The target is a DNA-packaging protein from Anaerococcus.

Target sequence (residues named without a prefix): MKNAEKIDSLTTLVKQREGILNSVQDEYIKAIVEGVIKELEKQHGISVNLDDMDIFMLIVDMASFRYSNRDSIEGFPKHLEYRLRNFYINKSNDIEGE

Starting antibody Fv (heavy chain H:, light chain L:, each numbered sequentially): VH: QVQLLESGAELARPGASVKLSCKASGYTFTVYWMQWVRQRPGQGLEWIGAIFPDSGKTRYSQKFKGKATLTADTSSSTASMQLSSLASEDSAVYYCARSLLYIDYWGQGTSVTVSS VL: DIQMTQSPSSLSASLGGKVTITCKANQDISKELAWYQHKPGKGPRLLIYYAKKLESGISSRFSGSGSGRDYSFSISNLEPEDAATYYCLQDKGDPPTFGGGTKLEIK

This is the structural model for those sequences.
């Protein structure tokens, strides 16, 4: 329930980062946000906690990249790959559950 | 600096309506949900509902459906709550509070007194 | 609705002491719980979110712990300004719900 509200905030943050002033693409951007969350969980093994500001802003950055590069099949730039790697290493070393 | 400036105290008769306002500053108004919470005299806190200013999407506690109506005006960064059909049970302090991940900032509250 | 049972409803403690307040949910809330301080005439203040994470600018004298249904909040090295009412809030379920509050008095 609360996660749906955070996804609304994520969508609006992506819109603001991309300079989008209307709601025409809201469902498309929301789908990108949800796809990034799935990518973090399935491809990177990160249990996404939307109460974690670091993961929250990573999702914004990844989704903004996907939106800006929607016609490309390229991977994420190096700075995003390093942030992903740091989350993976930290989560893999975390003995205490979230 | 984040501020949530709530409107002044309200005195109303039973059956009337009041509109409470909450003016936000110091942050991006459209990104945060605005929550509304009340505290009746000698009681704890009760969640009323929330609005997302970018879309106008609302959520309401079942108890407050038909009692509270939430709106937001993005041009003035103001969230509002209209309370209708006021009864003595609606005498309380009403808070607005913003949330991104969790509720992290609260207004100082607006007192509403309903008396005959 | 998820019910939050907060204990005790009030307590009194000495300066420099430590107190612990509990909230128990009637179902699993997966650490989606926050703790607030409320003083008369002011809005509540966020202290702890996600059961145990300290909000920025809040003293490390405040701490939280717990999982599942059972959560605890502690204040160490009590100071006069800690006199307040404390509330937990769960935000796992719809609607969000508060504990009944704990009024803390400092002797």
């Amino acid at each position: 329930m609360k996660n749906a509200e955070k996804i609304d905030s994520l969508t609006t943050l992506v819109k603001q980062r991309e300079g989008i002033l209307n709601s025409v693409q809201d469902e498309y951007i929301k789908a990108i946000v949800e796809g990034v969350i799935k990518e973090l969980e399935k491809q990177h093994g990160i249990s996404v906690n939307l109460d974690d500001m670091d993961i929250f802003m990573l999702i914004v950055d990844m989704a903004s990249f996907r939106y800006s590069n929607r016609d490309s099949i390229e991977g994420f730039p190096k700075h995003l790959e390093y942030r992903l790697r740091n989350f993976y290493i930290n989560k893999s070393n975390d003995i205490e559950g979230e | 600096q984040v501020q949530l400036l709530e409107s002044g105290a309200e005195l109303a008769r039973p059956g009337a309506s009041v509109k409470l306002s909450c003016k936000a500053s110091g942050y991006t108004f459209t990104v945060y949900w605005m929550q509304w919470v009340r505290q009746r005299p000698g009681q704890g806190l009760e969640w009323i509902g929330a609005i997302f200013p970018d879309s106008g999407k609302t959520r309401y506690s079942q108890k407050f459906k038909g009692k509270a109506t939430l709106t937001a005006d993005t041009s003035s960064s103001t969230a509002s709550m209209q309370l209708s059909s006021l009864a003595s049970e609606d005498s309380a302090v009403y808070y607005c509070a913003r949330s991104l991940l969790y509720i992290d900032y609260w207004g100082q509250g607006t007192s509403v007194t309903v008396s005959s | 609705d998820i019910q939050m049972t907060q204990s005790p409803s009030s307590l009194s403690a000495s300066l420099g002491g430590k107190v612990t307040i509990t909230c128990k949910a009637n179902q699993d809330i997966s650490k989606e719980l926050a703790w607030y301080q409320h003083k008369p005439g002011k809005g509540p203040r966020l202290l702890i979110y996600y059961a145990k994470k300290l909000e920025s600018g809040i003293s490390s004298r405040f701490s939280g712990s717990g999982s599942g249904r059972d959560y605890s909040f502690s204040i160490s090295n009590l100071e006069p300004e800690d006199a307040a009412t404390y509330y937990c809030l769960q935000d796992k379920g719809d609607p969000p719900t508060f504990g009944g509050g704990t009024k803390l008095e400092i002797k």

All structures and binding outcomes here are computer predictions, not measurements.

## Mutant 1: L:E32K

Q: Is L:E32K predicted to be tolerated without loss of affinity?

A: No, predicted affinity falls sharply. L:Glu32 sits in CDR-L1 near the target's Asp51, so replacing a like charge with an opposite one looks attractive. Yet the lysine mutant cannot be placed reliably on the target, leaving no contacts to explain the loss. The starting antibody remains the working design.

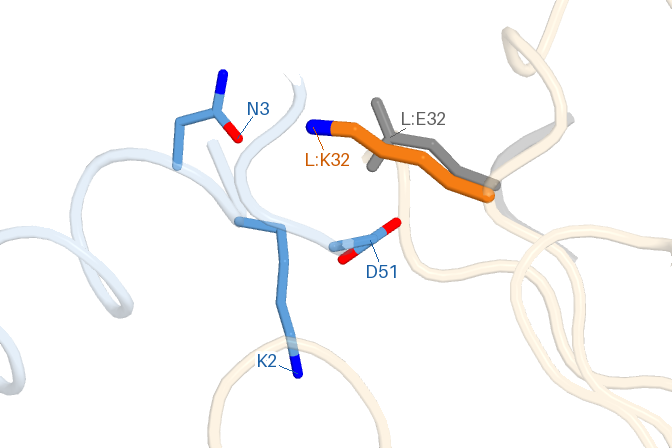
L:E32K laid onto the earlier pose near Lys2, Asn3 and Asp51, with the old side chain gray, the new one orange and target residues blue. In every panel, a dashed line is a polar contact in that particular model; some don't hold up in repeat predictions, and the text doesn't count them.

## Mutant 2: H:L101I

Q: Does the H:L101I mutant lose affinity in the model?

A: No, predicted affinity is preserved. In CDR-H3, H:Leu101 rests against Lys6, Asp51, Met53 and Phe56, and its backbone hydrogen-bonds to Lys6. Isoleucine gives up Lys6 but keeps the other three, while H:Thr30 loses a hydrogen bond to Gln16. Similar hydrophobic bulk seems to suffice. The working design stays as it is.

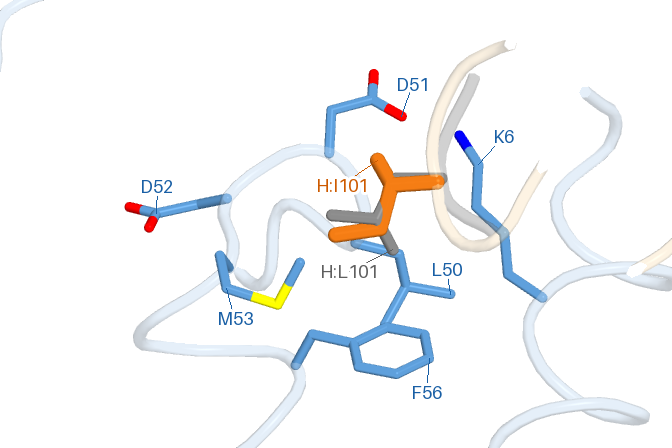
H:L101I among Lys6, Asp51, Met53 and Phe56.

## Mutant 3: H:V31S and H:L101I

Q: Is a mutant with H:V31S and H:L101I expected to retain less affinity than the working design?

A: Yes, far less is expected. H:Val31 in CDR-H1 lies against Leu13 and makes a backbone hydrogen bond to Ser9, whereas the mutant yields no trustworthy pose. Since H:L101I alone is neutral, suspicion falls on serine, which may be too small and polar to cover Leu13. The pair is dropped.

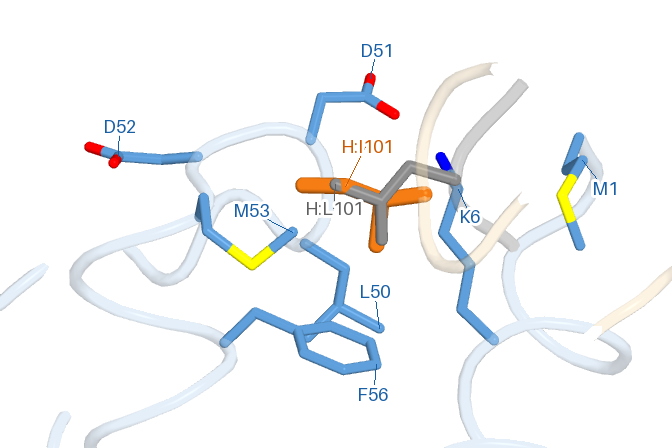
H:L101I with Met1, Lys6, Asp51, Met53 and Phe56.

## Mutant 4: H:L101I and H:Y102R

Q: The H:L101I plus H:Y102R mutant and the working design bind about equally in the model: true or false?

A: False; the mutant is predicted to bind far better. H:Ile101 again meets Asp51, Met53 and Phe56. Its CDR-H3 neighbor H:Tyr102 only grazes Asp51, and the arginine replacing it only grazes Met1. Because H:L101I alone is neutral, the gain probably comes from arginine, alone or in concert with isoleucine, though the contacts do not show how. Both mutations enter the working design.

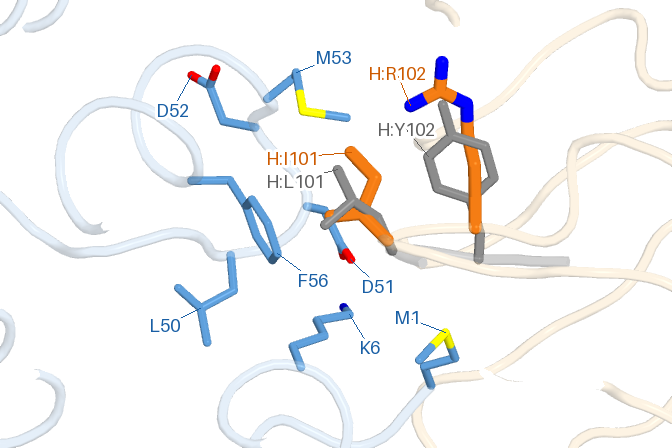
H:L101I and H:Y102R near Met1, Asp51, Met53 and Phe56.

## Mutant 5: L:P96D

Q: Were the antibody to carry L:P96D, how would it fare against the working design?

A: It is predicted to bind better. L:Pro96 in CDR-L3 has no lasting contact with the target, but aspartate forms a salt bridge with Lys2. That charge pair plausibly outweighs the packing lost between H:Arg59 and Glu5. L:P96D is carried forward.

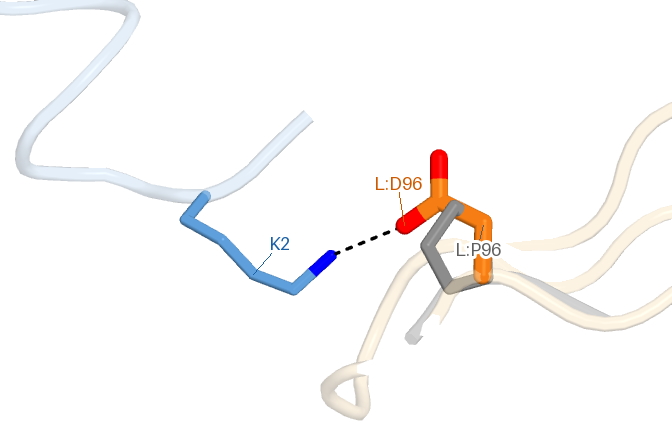
L:P96D beside Lys2.

## Mutant 6: H:R102W and L:Y49F

Q: Do H:R102W and L:Y49F improve predicted recognition of the target?

A: No, predicted recognition is much worse. H:Arg102 brushes Met1 and Met53, while tryptophan settles against Asp51. The framework residue L:Tyr49 lightly touches Asp51, a contact phenylalanine lacks, and H:Arg59 regains its packing on Glu5. Losing a positive charge and a hydroxyl near an acidic residue may hurt, but the two effects cannot be separated. Neither mutation is kept.

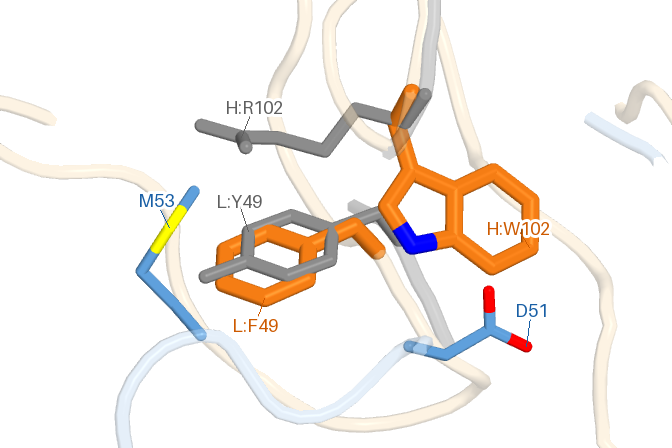
H:R102W and L:Y49F near Asp51 and Met53.

## Mutant 7: L:Y50R

Q: Does the model tolerate L:Y50R without loss of affinity?

A: Yes, predicted affinity is about unchanged. L:Tyr50 in CDR-L2 hydrogen-bonds to Asn49 and leans on both Asn49 and Asp51. Arginine leaves Asn49, stays against Asp51, and forms salt bridges with Asp51 and Glu98. The trade appears even, and the working design keeps tyrosine.

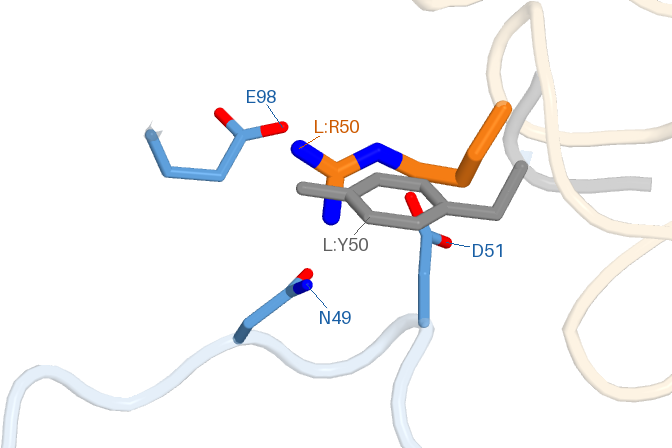
L:Y50R with Asn49, Asp51 and Glu98.

## Mutant 8: L:K92Y

Q: Is the L:K92Y mutant expected to lose affinity?

A: No, computed affinity holds. Lysine and tyrosine alike only skim Lys2 from this CDR-L3 position, so its side chain probably contributes little. L:Tyr50 also stops packing against Asn49, at no evident cost. The mutation is not adopted.

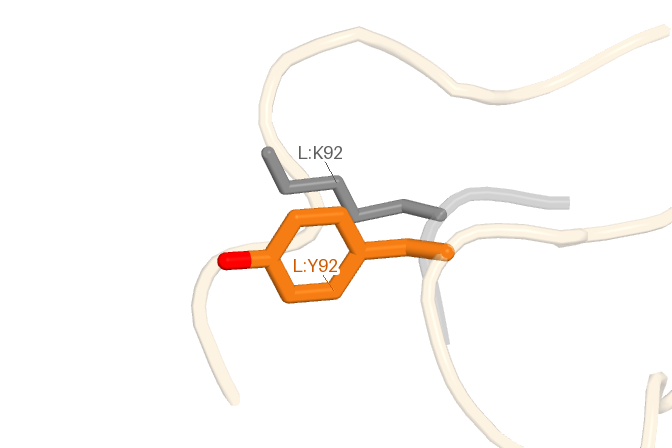
L:K92Y, with no target residue close enough to be drawn.

## Mutant 9: H:F52A and H:I101N

Q: With H:F52A and H:I101N, does the antibody retain less predicted affinity than the working design?

A: No, the prediction is about the same. H:Phe52 in CDR-H2 covers Asp8, Ser9 and Thr12, none of which alanine holds. H:Asn101 keeps Phe56 but exchanges packing on Asp51 and Met53 for hydrogen bonds to the backbone of Leu50 and Asp51.

Elsewhere, H:Val31 loses its bond to Ser9 and H:Asp54 lets go of Thr12, while H:Leu100 picks up Ser9 and Leu13 and H:Arg59 packs against Glu5. Gains may be offsetting losses, so neither mutation is shown to be harmless alone. The working design is unchanged.

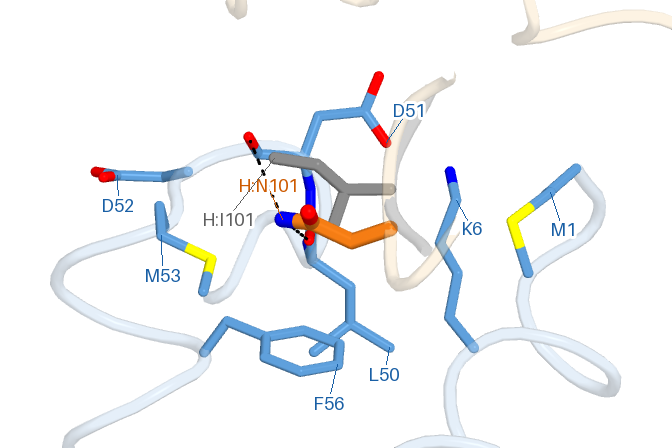
H:I101N with Leu50, Asp51, Met53 and Phe56.

## Mutant 10: H:V31P

Q: True or false: the H:V31P mutant and the working design have about equal predicted affinity?

A: False; the mutant is modelled as binding better. Proline keeps valine's backbone hydrogen bond to Ser9 and its contact with Leu13, then adds packing against Thr12 and Gln16. Its compact, nonpolar ring seems to suit this helix face and may also steady the loop. H:V31P joins the working design.

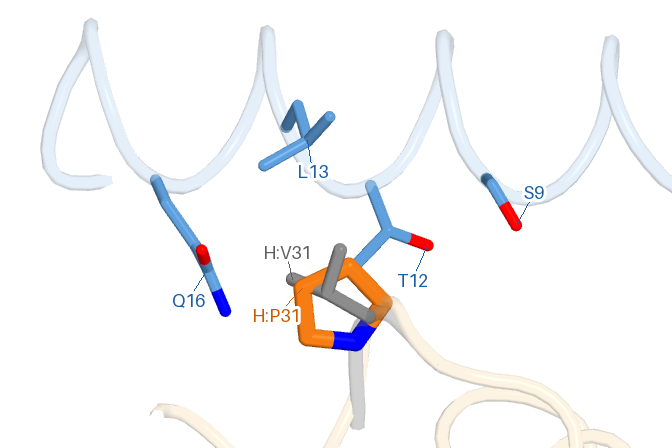
H:V31P against Ser9, Thr12, Leu13 and Gln16.

## Mutant 11: H:T30D

Q: How would an antibody carrying H:T30D compare with the working design?

A: Its predicted binding is on par. H:Thr30 in CDR-H1 hydrogen-bonds to Gln16, whereas aspartate makes only glancing contact with Thr12 and Gln16. The bond appears dispensable, as mutant 2 also suggests. Threonine stays.

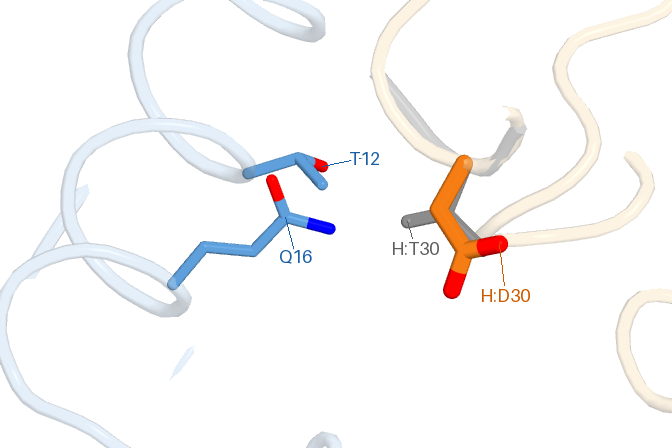
H:T30D near Thr12 and Gln16.

## Mutant 12: H:L100Y and L:K31H

Q: Do H:L100Y and L:K31H confer better recognition in the model?

A: No, predicted recognition worsens greatly. H:Leu100 in CDR-H3 touches both Leu13 and Phe56; tyrosine keeps Phe56 but swaps Leu13 for Met53. In CDR-L1, L:Lys31 packs against Glu98 and forms a salt bridge with it, and histidine does neither. Either a poorly fitting ring or the missing charge pair could be responsible. Both mutations are discarded.

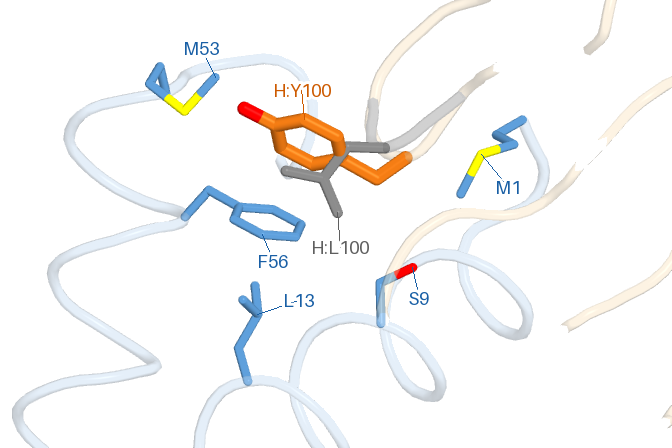
H:L100Y among Ser9, Leu13, Met53 and Phe56.

## Mutant 13: L:K31E and L:Y50R

Q: Are L:K31E and L:Y50R tolerated together without loss of predicted affinity?

A: Yes, computed affinity stays about level. L:Glu31 gives up lysine's hold on Glu98. L:Arg50 loses tyrosine's contacts with Asn49 and forms a salt bridge with Asp51 only, and H:Arg59 no longer packs against Lys2. The Glu98 bridge thus seems expendable here, which points toward H:L100Y as the problem in mutant 12 without proving it. The working design stands.

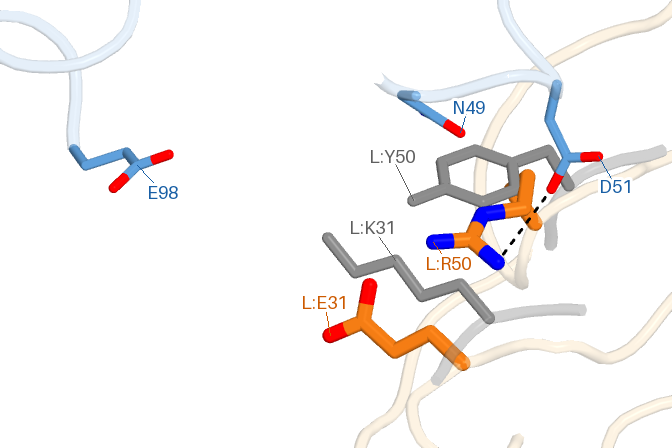
L:Y50R and L:K31E with Asn49, Asp51 and Glu98.

## Mutant 14: H:P31V and H:D54G

Q: Does the mutant with H:P31V and H:D54G lose predicted affinity?

A: Yes, the modelled loss is large. Valine keeps Ser9, Thr12 and Leu13 but misses proline's contact with Gln16. In CDR-H2, H:Asp54 packs against and hydrogen-bonds to Thr12 and forms a salt bridge with Lys15, although it lies near the like-charged Asp26. Glycine offers none of this, and H:Phe52 also slips off Thr12. Undoing proline's gain probably explains part of the drop, and removing aspartate may add to it. Neither mutation is kept.

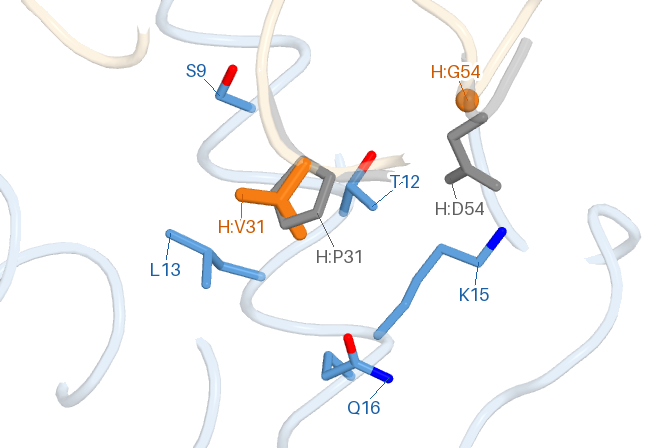
H:P31V and H:D54G along Ser9, Thr12, Leu13, Lys15 and Gln16.

## Mutant 15: H:I101E

Q: Is the H:I101E mutant predicted to retain less affinity than the working design?

A: Yes, much less is predicted. Glutamate keeps isoleucine's contacts with Asp51, Met53 and Phe56 and adds Leu50. H:Arg59 gains packing on Glu5, and L:Ser30 and L:Glu32 reach Asn49, while H:Phe52 loses Thr12. Despite the new contacts, a negative charge between hydrophobic side chains and Asp51 is probably costly to bury. Isoleucine stays.

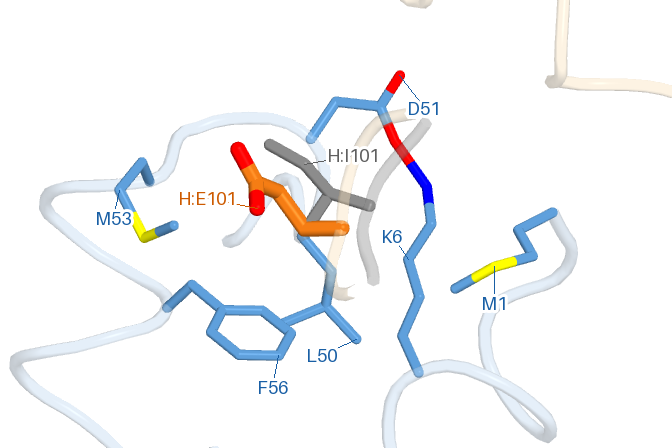
H:I101E among Lys6, Leu50, Asp51, Met53 and Phe56.

## Mutant 16: H:I101W

Q: The H:I101W mutant and the working design bind about equally in the model: true or false?

A: False; the mutant is predicted to bind worse. Tryptophan touches isoleucine's three partners and Lys6 as well. Leucine reaches the same four without penalty, so the likely trouble is the size or shape of the ring. The mutation is set aside.

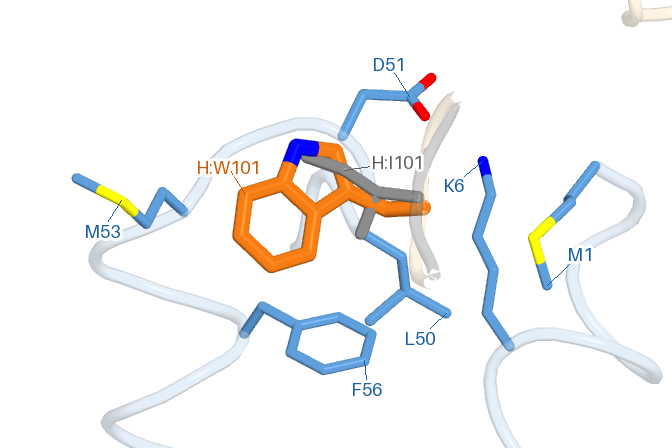
H:I101W among Lys6, Asp51, Met53 and Phe56.

## What the target wants

The best design is mutant 10, carrying H:V31P, H:L101I, H:Y102R and L:P96D. It has a confidently modelled interface and is predicted to bind far better than the starting antibody.

Final sequence: VH: QVQLLESGAELARPGASVKLSCKASGYTFTPYWMQWVRQRPGQGLEWIGAIFPDSGKTRYSQKFKGKATLTADTSSSTASMQLSSLASEDSAVYYCARSLIRIDYWGQGTSVTVSS VL: DIQMTQSPSSLSASLGGKVTITCKANQDISKELAWYQHKPGKGPRLLIYYAKKLESGISSRFSGSGSGRDYSFSISNLEPEDAATYYCLQDKGDPDTFGGGTKLEIK

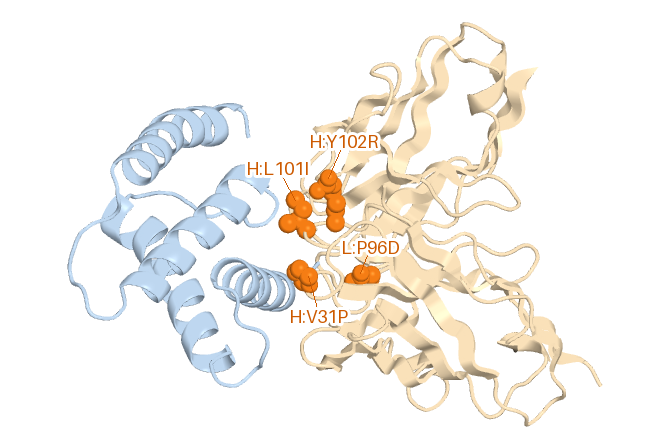
The whole final complex, with the target pale blue, the antibody pale orange and side chains that differ from the start as orange spheres.

Along the target helix from Glu5 to Gln16, the predictions favor a compact, nonpolar residue at H:31, with proline ahead of valine. H:Trp33 and H:Phe52 lie against this helix, while H:Arg59, H:Lys57 and H:Asp54 pair with Glu5, Asp8 and Lys15. None of those five is tested alone.

Around Met53 and Phe56, the predictions favor medium-sized, uncharged side chains: leucine at H:100 and isoleucine or leucine at H:101, where asparagine also holds up alongside H:F52A. Arginine is preferred at H:102 despite its sparse contacts. At the target's N-terminus, where L:Asp91 meets Met1 and Lys2, an aspartate at L:96 is favored as a partner for Lys2. H:30, L:50 and L:92 accept the substitutions tried without benefit.

The predictions argue against glutamate or tryptophan at H:101, lysine at L:32 and probably serine at H:31. Tyrosine at H:100, tryptophan at H:102 and glycine at H:54 are suspect, though each appears only with a second mutation. Overall, they favor side chains matched to each site in size and charge over those that simply touch more of the target.